Q: What are the target and the starting design?

A: The target is the TnpV protein from Christensenella, or possibly one domain of it. The binder is a nanobody of 115 residues, numbered sequentially rather than by an antibody scheme. All structures and binding changes here come from computational prediction, not measurement.

Q: The target sequence is: MIELNYLEEADGTMKPLLEVKETILPLTKYGLMRKKFLKEQMSAVYLSLQVTDSLYEHCREVETRAQDMKERVKKDLRALSKPPETEDFMEMVAYQNGIDHQAEEMVLKEIVYSKEIPTITMKKE

The starting binder is: EVQLVESGGGLVQAGESLRLSCAASGSTSRIVISGWYRQPPGKQREGVAAIFSNGKKLYAESVKGRFAISKANAKNTVYLQMNSLRPEDTAVYYCKVDTPDGEYWGQGTQVTVSS

Co-folded model of the target and the binder:
Amino acid sequence: MIELNYLEEADGTMKPLLEVKETILPLTKYGLMRKKFLKEQMSAVYLSLQVTDSLYEHCREVETRAQDMKERVKKDLRALSKPPETEDFMEMVAYQNGIDHQAEEMVLKEIVYSKEIPTITMKKE
Amino acid sequence: EVQLVESGGGLVQAGESLRLSCAASGSTSRIVISGWYRQPPGKQREGVAAIFSNGKKLYAESVKGRFAISKANAKNTVYLQMNSLRPEDTAVYYCKVDTPDGEYWGQGTQVTVSS
Repeated sequence: MIELNYLEEADGTMKPLLEVKETILPLTKYGLMRKKFLKEQMSAVYLSLQVTDSLYEHCREVETRAQDMKERVKKDLRALSKPPETEDFMEMVAYQNGIDHQAEEMVLKEIVYSKEIPTITMKKE
Repeated sequence: EVQLVESGGGLVQAGESLRLSCAASGSTSRIVISGWYRQPPGKQREGVAAIFSNGKKLYAESVKGRFAISKANAKNTVYLQMNSLRPEDTAVYYCKVDTPDGEYWGQGTQVTVSS
């Protein structure tokens, strides 16, 4: 669904804001990392996605899959490696950071830095 | 879509061994984590063991030293060797895999350990 809005300038002229609700959210960490990875390590793929106006959608899809996978990995890790029974706040923080780090390593390797060639879909209009 | 089929469950005496197998078929998505969960009678499902694509293995504390997880990548199959079984290991055992596209579960296999 596409929503087109306008911004009024100080001199009264209207400047269109192209706003696509499904795709207007800024990329977050894993999406930005994917974009940088493609630009630096897979430049032909990066260019192909850019000229077909598919770069944002691809990086958004990757960051969504990476974040979803990360939460599943964290759940699995916690199910198998129980937190310490401690009143020490710093020990509990170290446990949670360890879980987060391990999950992140997996999603970076398997999703964000994947060298599989993405399917390119051209947008019309 | 990935389909998982568990096998190898059954009824055994305490102290005996069983080997569970889980064969994955369907989707070509890379399997990142393969693991086993179990649901004892009247209890919540709990993690048992997992093996990661990098070869790392994790075990619940209650099964360390008794259970061993392994995989045969060429067959997309994960195994759980269960030794020195105890009545408290009685549960429905579920295979689970995680792929970049989602998680998938088997239908479960019953393991019953009598005293």

How does it sit?

A: It lies against a helical surface. From CDR1, R30 forms a salt bridge with target E110, V32 rests on target M69 and E110, and I33 on target V73. From CDR2, F52 covers target L77 and M106, L58 meets target L80, and S53 and K56 hydrogen-bond to target E110 and Q102 respectively. From CDR3, K96 pairs with target D76, D98 pairs with target R72, and P100 leans on target I111. Framework Y37 also hydrogen-bonds to target D76. This is the baseline until a step improves on it.

Q: The first step is I to M at position 33 and D to E at position 98. Is that a better binder?

A: Yes, it is predicted to be better. Residue 33 shifts from target V73 to D76. E98 keeps the salt bridge to target R72 and, though still near the like charge of target D76, now packs against both. Its extra methylene may give a more comfortable reach, but either edit could be responsible. Both enter the baseline.

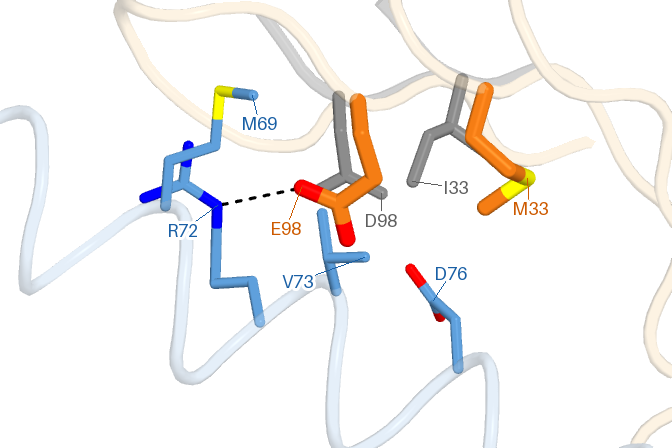
I to M at position 33 and D to E at position 98 near target R72, V73 and D76, with old side chains gray, new ones orange and target residues blue. Throughout, dashed lines are the polar contacts of just the one model drawn; the text counts only contacts that most of the models share.

Q: Do K to Y at position 96, T to V at position 99 and E to D at position 103 hurt binding?

A: Yes, predicted binding suffers badly. In the baseline, K96 pairs with target D76, while E103 and the backbone of T99 touch target R72. The variant has no reliable placement, so its contacts are unknown. Losing the lysine's charge is one possible cause. The edits are dropped.

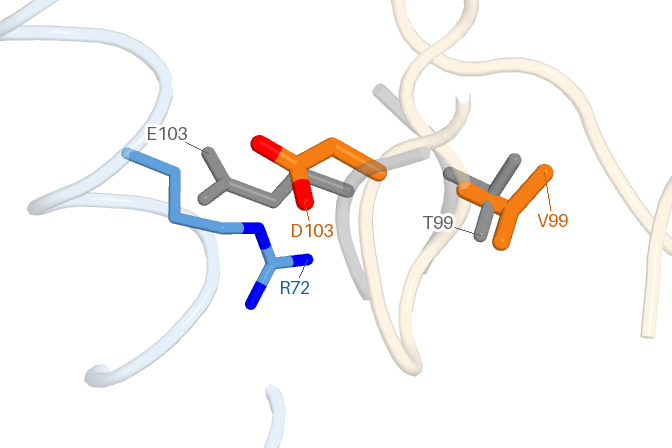
T to V at position 99 and E to D at position 103, with target R72.

Q: Say we make F to H at position 52, K to Q at position 56 and P to Q at position 100. Gain, loss or no real change?

A: A predicted loss. H52 keeps target M106 but gives up L77, and Q56 only grazes target Q102, where lysine made a hydrogen bond. Q100 trades target M69 for a hydrogen bond to R65. That new bond may not repay the thinner CDR2 contact. The baseline stands.

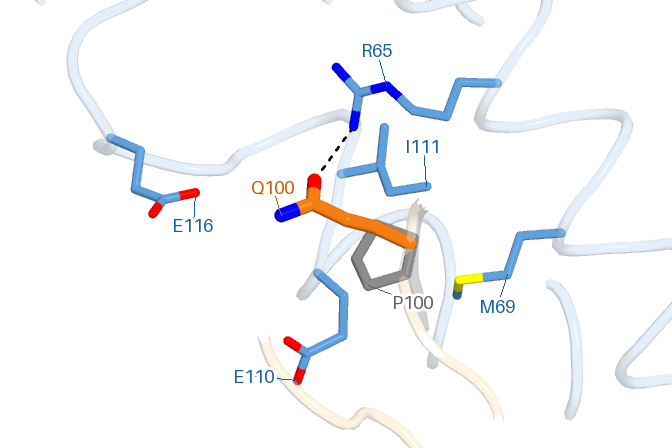
P to Q at position 100, with target R65, M69 and I111.

Q: Does P to T at position 100 make the association less stable?

A: No, it is predicted to become more stable. Proline lay against target M69 and I111; threonine lies against E110 and I111. Binder S53 picks up its hydrogen bond to target E110 again, and the backbone of binder G102 bonds to target R72. Removing the rigid ring may let CDR3 settle more closely. This edit is carried forward.

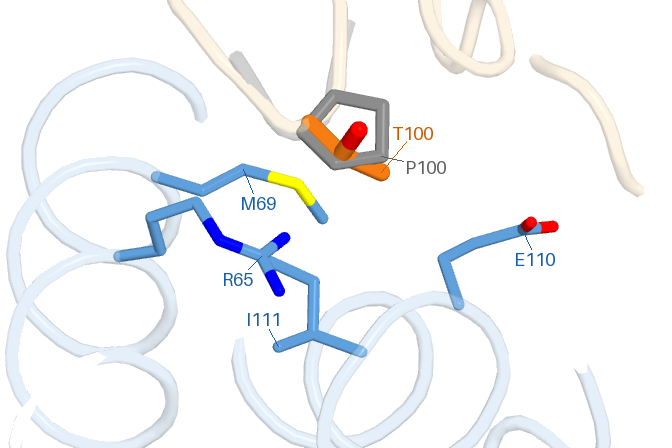
P to T at position 100, with target M69, E110 and I111.

Q: Do F to I at position 52 and E to R at position 98 make a better binder?

A: No, a much poorer one by prediction. I52 touches only target M106. R98 gains a salt bridge to target D76 but puts positive charge beside target R72, which loses its bond to the binder's T99 backbone. Repulsion there probably contributes, along with the missing aromatic ring. Neither edit stays.

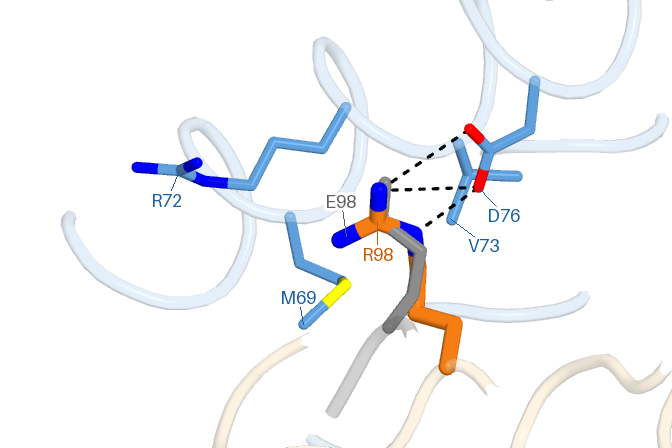
E to R at position 98, with target M69, R72 and D76.

Q: Would R to N at position 30 and T to E at position 100 harm binding?

A: Yes, the expected harm is large. R30 paired with target E110 and E116, whereas N30 holds nothing consistently. E100 pairs with target R65 but sits near target E110, and binder G102 loses its bond to target R72. Removing a positive charge and adding a negative one plausibly suits this acidic patch poorly. Both are rejected.

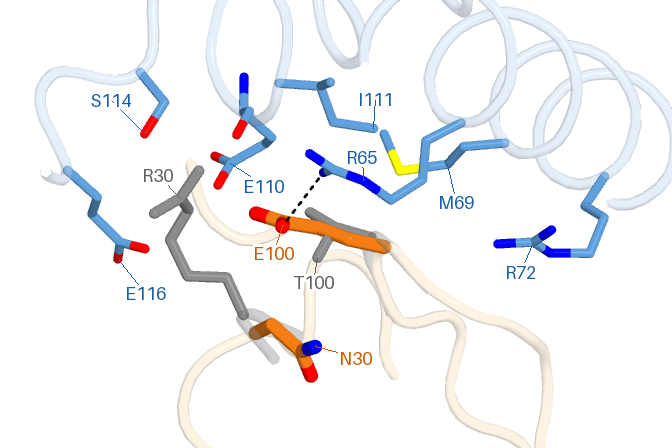
R to N at position 30 and T to E at position 100, with target R65, E110 and E116.

Q: What about S to A at position 53 with E to H at position 98: gain, loss or neither?

A: A large predicted loss. Alanine cannot make serine's hydrogen bond to target E110. H98 bonds to target D76 and packs against M69 and R72, but the salt bridge to R72 goes, as do the bonds to it from the binder's T99 and G102 backbones. The acid may help hold that arginine against the loop. The baseline is unchanged.

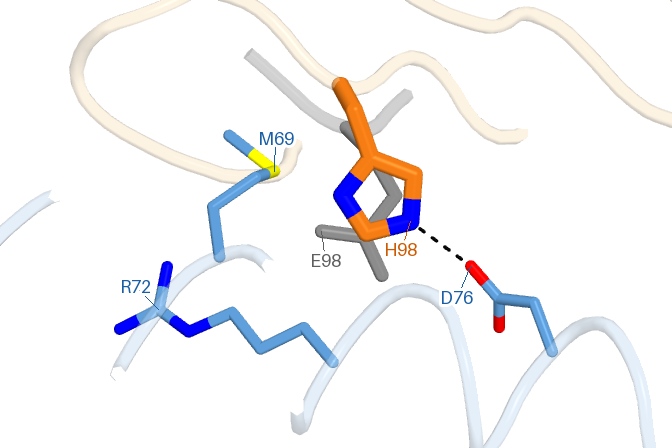
E to H at position 98, with target M69, R72 and D76.

Q: Do L to N at position 58, G to A at position 102 and E to S at position 103 destabilize the complex?

A: No, the modelled complex is more stable. N58 exchanges packing on target L80 for a hydrogen bond to target Q102. Binder A102 keeps the backbone bond to target R72, which S103 now scarcely reaches. Binder G47 gains a bond between its backbone and that of target A79, while binder F52 and N54 pick up target V73 and M106 respectively. This suggests closer seating, though no single edit can claim it. All three join the baseline.

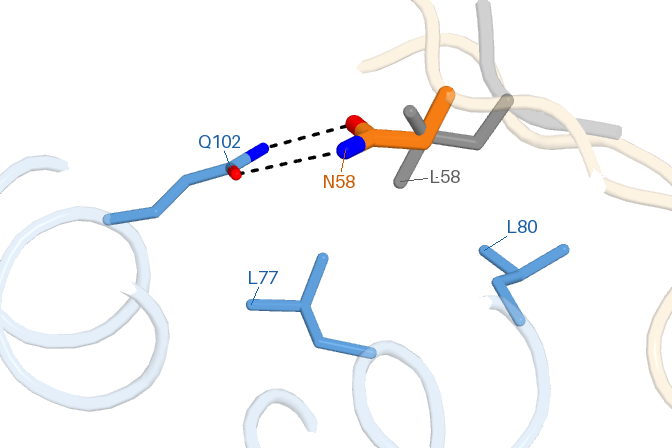
L to N at position 58, with target L77, L80 and Q102.

Q: Is the binder better with T to R at position 99?

A: No, the two are predicted to be on par. This residue bonds to target R72 through its backbone, which arginine does equally well. Salt bridges from binder R30 to target E110 and binder D101 to target R65 disappear at no evident cost. T99 stays.

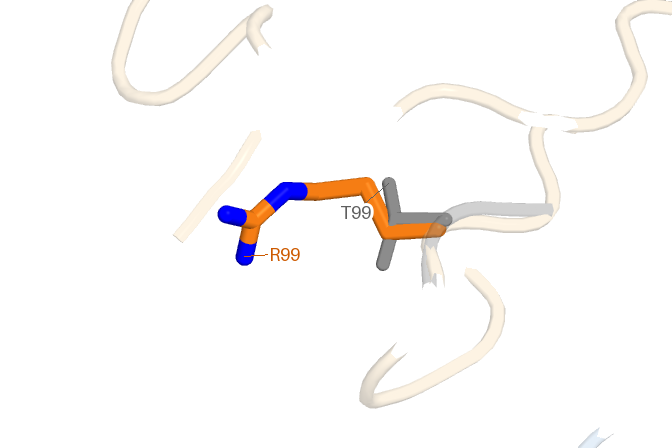
T to R at position 99, with no target residue close enough to draw.

Q: Does binding suffer with A to V at position 50, K to H at position 96 and E to D at position 98?

A: Yes, severely in the prediction. V50 packs against target L80, which alanine only brushed. H96 offers target D76 a hydrogen bond in place of a salt bridge. D98 remains near that like charge without pairing with target R72, although aspartate managed this in the starting design. Losing both neighboring ion pairs is the likely cause. Nothing is kept.

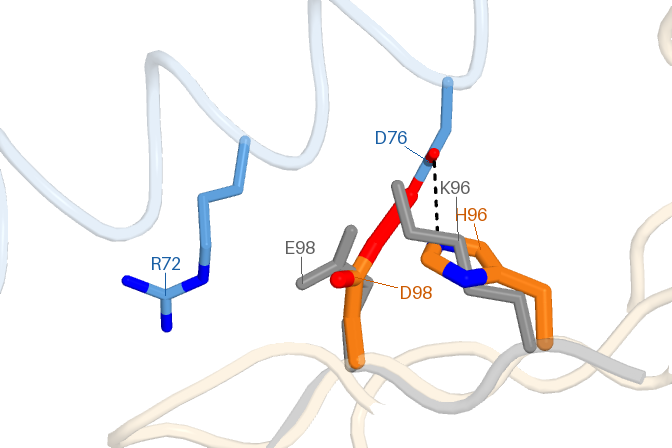
K to H at position 96 and E to D at position 98, with target R72 and D76.

Q: Suppose we make V to A at position 32. Gain, loss or no real change?

A: No real change is predicted. Valine touches target M69, M106 and E110; alanine reaches only M69. Binder N54 gains target K109 and binder T100 moves from target M69 to E110, which may compensate. V32 remains.

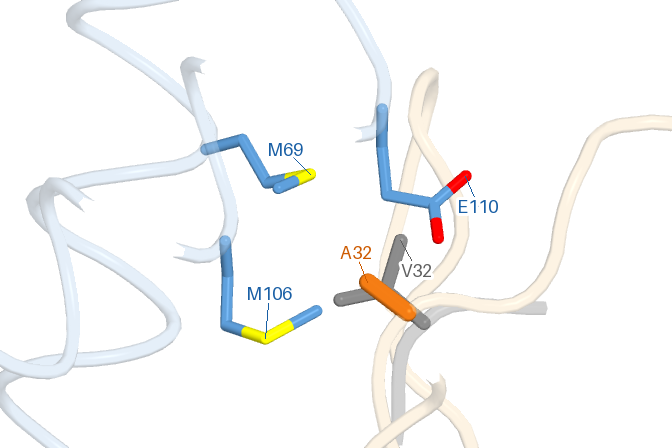
V to A at position 32, with target M69, M106 and E110.

Q: Does S to V at position 53 loosen the association?

A: No, computed stability is about the same. The hydrogen bond to target E110 gives way to packing against target M106 and E110. Elsewhere, binder G47 loses its bond to target A79 and binder T100 gains one to target R65. The exchanges seem to balance, and serine is retained.

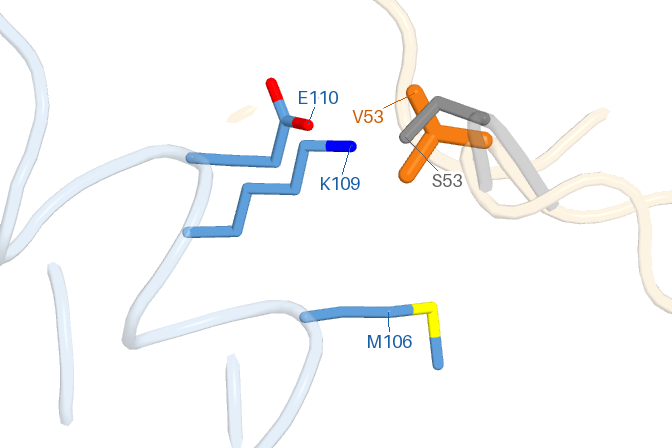
S to V at position 53, with target M106, K109 and E110.

Q: Does K to N at position 96 give a better binder?

A: No, it is predicted to be far poorer. Lysine packs against target D76 and forms a salt bridge with it; short, neutral asparagine makes no lasting contact. Binder T100 also loses target M69, and binder D101 loses target R65, but both happened harmlessly with alanine at position 32. That points to the lysine's own pairing. K96 stays.

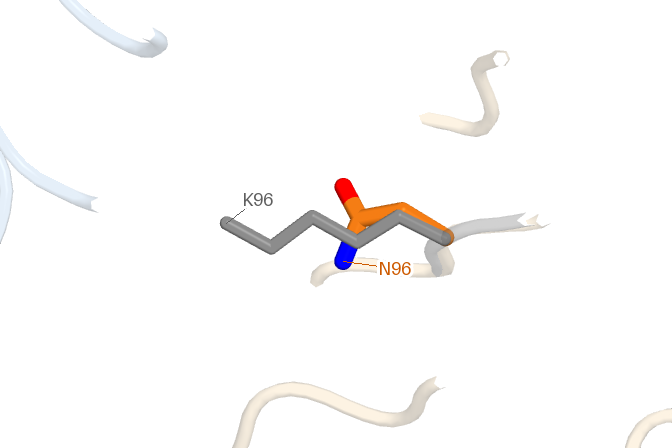
K to N at position 96, with the old binder laid onto the new pose and no target residue close enough to draw.

Q: Do M to F at position 33, K to T at position 56 and E to D at position 98 hurt?

A: Yes, predicted binding weakens. F33 adds target L80 to its contact with D76, but T56 lets go of target Q102, and D98 again misses the salt bridge to target R72. Binder F52 shifts from target V73 toward D76 and L80. The added packing apparently cannot cover the losses, so the edits are discarded.

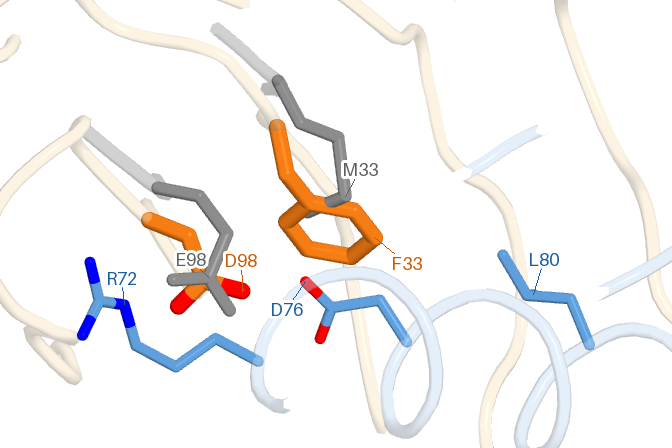
M to F at position 33 and E to D at position 98, with target R72, D76 and L80.

Q: Take Y to N at position 59. Gain, loss or neither?

A: Neither, by prediction. Both side chains only skim target L80, so removing the ring at this edge of CDR2 presumably costs little. The baseline keeps tyrosine.

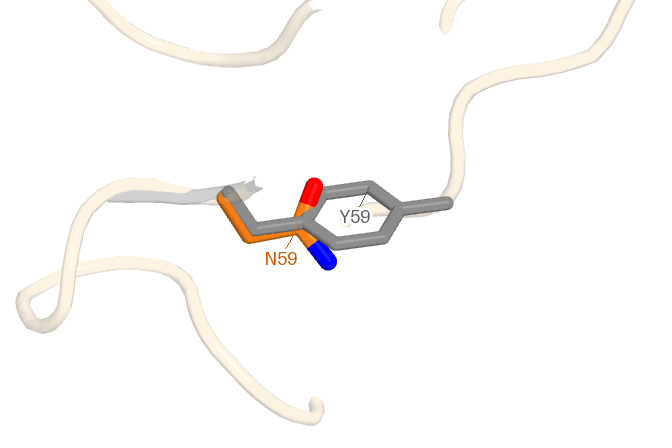
Y to N at position 59, with no target residue close enough to draw.

Q: Is the complex less stable with R to Y at position 30 and Y to F at position 59?

A: No, its predicted stability is similar. Y30 replaces the salt bridge to target E110 with a hydrogen bond and packing on target E116, while F59 stays peripheral to target L80. Position 30 therefore seems able to do without a positive charge. Neither edit is adopted.

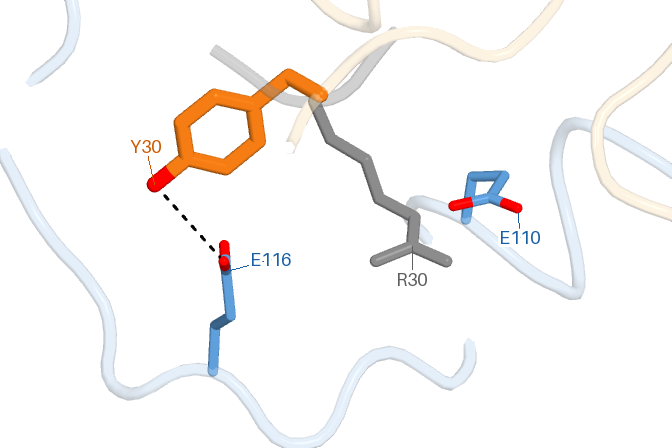
R to Y at position 30, with target E110 and E116.

Q: Does Y to R at position 59 improve the binder?

A: No, the two are expected to bind comparably. Arginine, like tyrosine, hardly reaches target L80, and its charge finds no partner on the target. The baseline holds.

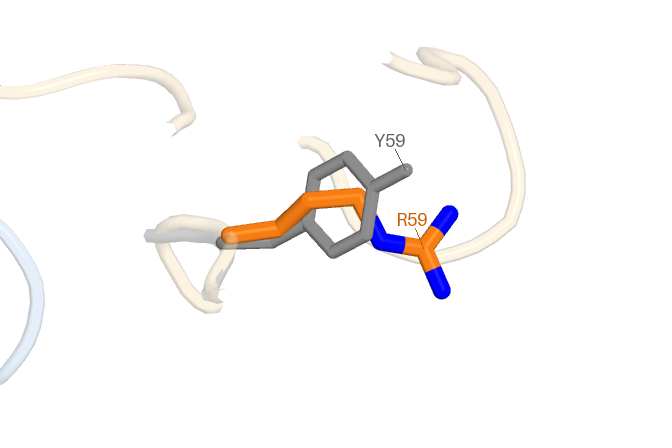
Y to R at position 59, with no target residue close enough to draw.

Q: Would K to Q at position 56 and E to K at position 98 damage binding?

A: Yes, heavily in the prediction. Q56 keeps contact with target Q102 and adds a hydrogen bond. K98 pairs with target D76 but faces the like charge of target R72. Binder K96 loses its packing on target D76, and binder T99 its backbone bond to target R72. The resemblance to arginine at position 98 implicates the charge reversal. Both edits are dropped.

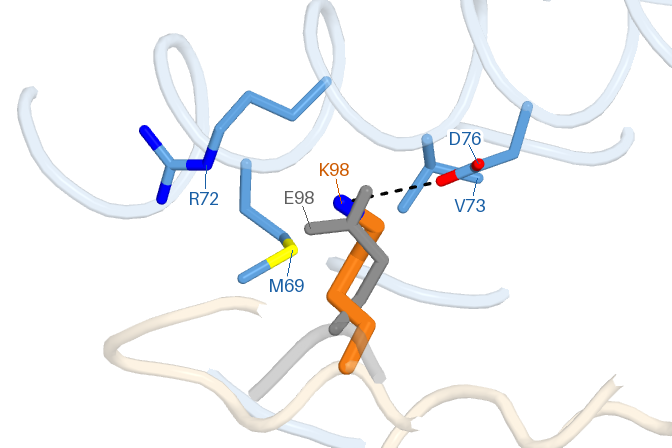
E to K at position 98, with target M69, R72 and D76.

Q: And A to R at position 50 with K to S at position 96: gain, loss or no real change?

A: A large predicted loss, with no trustworthy pose from which to read contacts. Serine lacks the reach and charge that K96 offers target D76, and arginine might crowd the spot where alanine brushes target L80. Both explanations are tentative, and neither edit is kept.

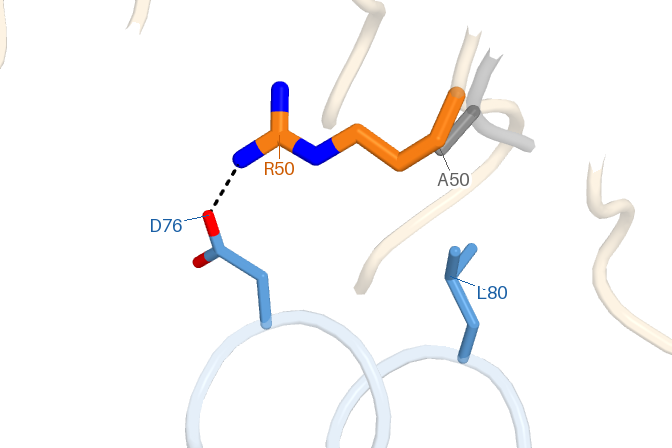
A to R at position 50, with target D76 and L80.

Q: Which design comes out best?

A: The one carrying I to M at position 33, L to N at position 58, D to E at position 98, P to T at position 100, G to A at position 102 and E to S at position 103. It is predicted to bind far better than the start, with a confidently modelled interface.

Its sequence is: EVQLVESGGGLVQAGESLRLSCAASGSTSRIVMSGWYRQPPGKQREGVAAIFSNGKKNYAESVKGRFAISKANAKNTVYLQMNSLRPEDTAVYYCKVETTDASYWGQGTQVTVSS

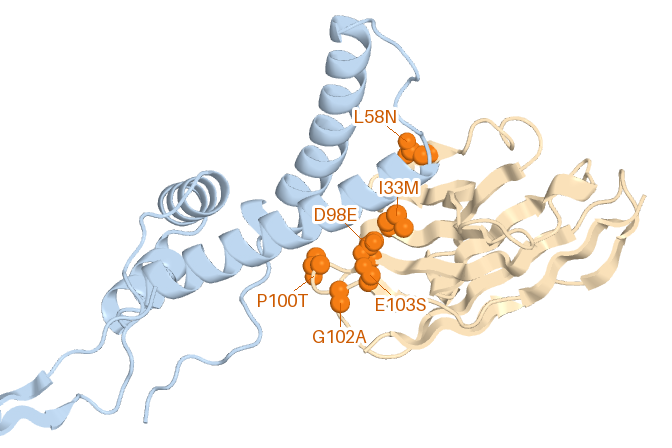
The whole final complex, with the target pale blue, the binder pale orange and side chains that differ from the start as orange spheres.

Q: What does this target want from a binder?

A: The predictions favor complementary charges at target D76 and R72: lysine at binder position 96 and glutamate at 98, with the CDR3 backbone also bonding to that arginine. Every step replacing K96 or E98 fares worse, though only the lysine is replaced on its own. They also favor threonine over proline at binder position 100, against target I111.

Around this core, the favored design has aromatic F52 over target V73, L77 and M106, flexible M33 and hydrogen-bonding Y37 at target D76, and polar N58 at target Q102. These individual contributions are less certain. Binder positions 30, 32, 53, 59 and 99 tolerate some substitutions without a predicted gain.

The predictions argue against losing the lysine at 96, shortening or reversing the charge at 98 and, more tentatively, shrinking F52 or placing an acid at 100 beside target E110. A new salt bridge is no guarantee of improvement when it also brings like charges together.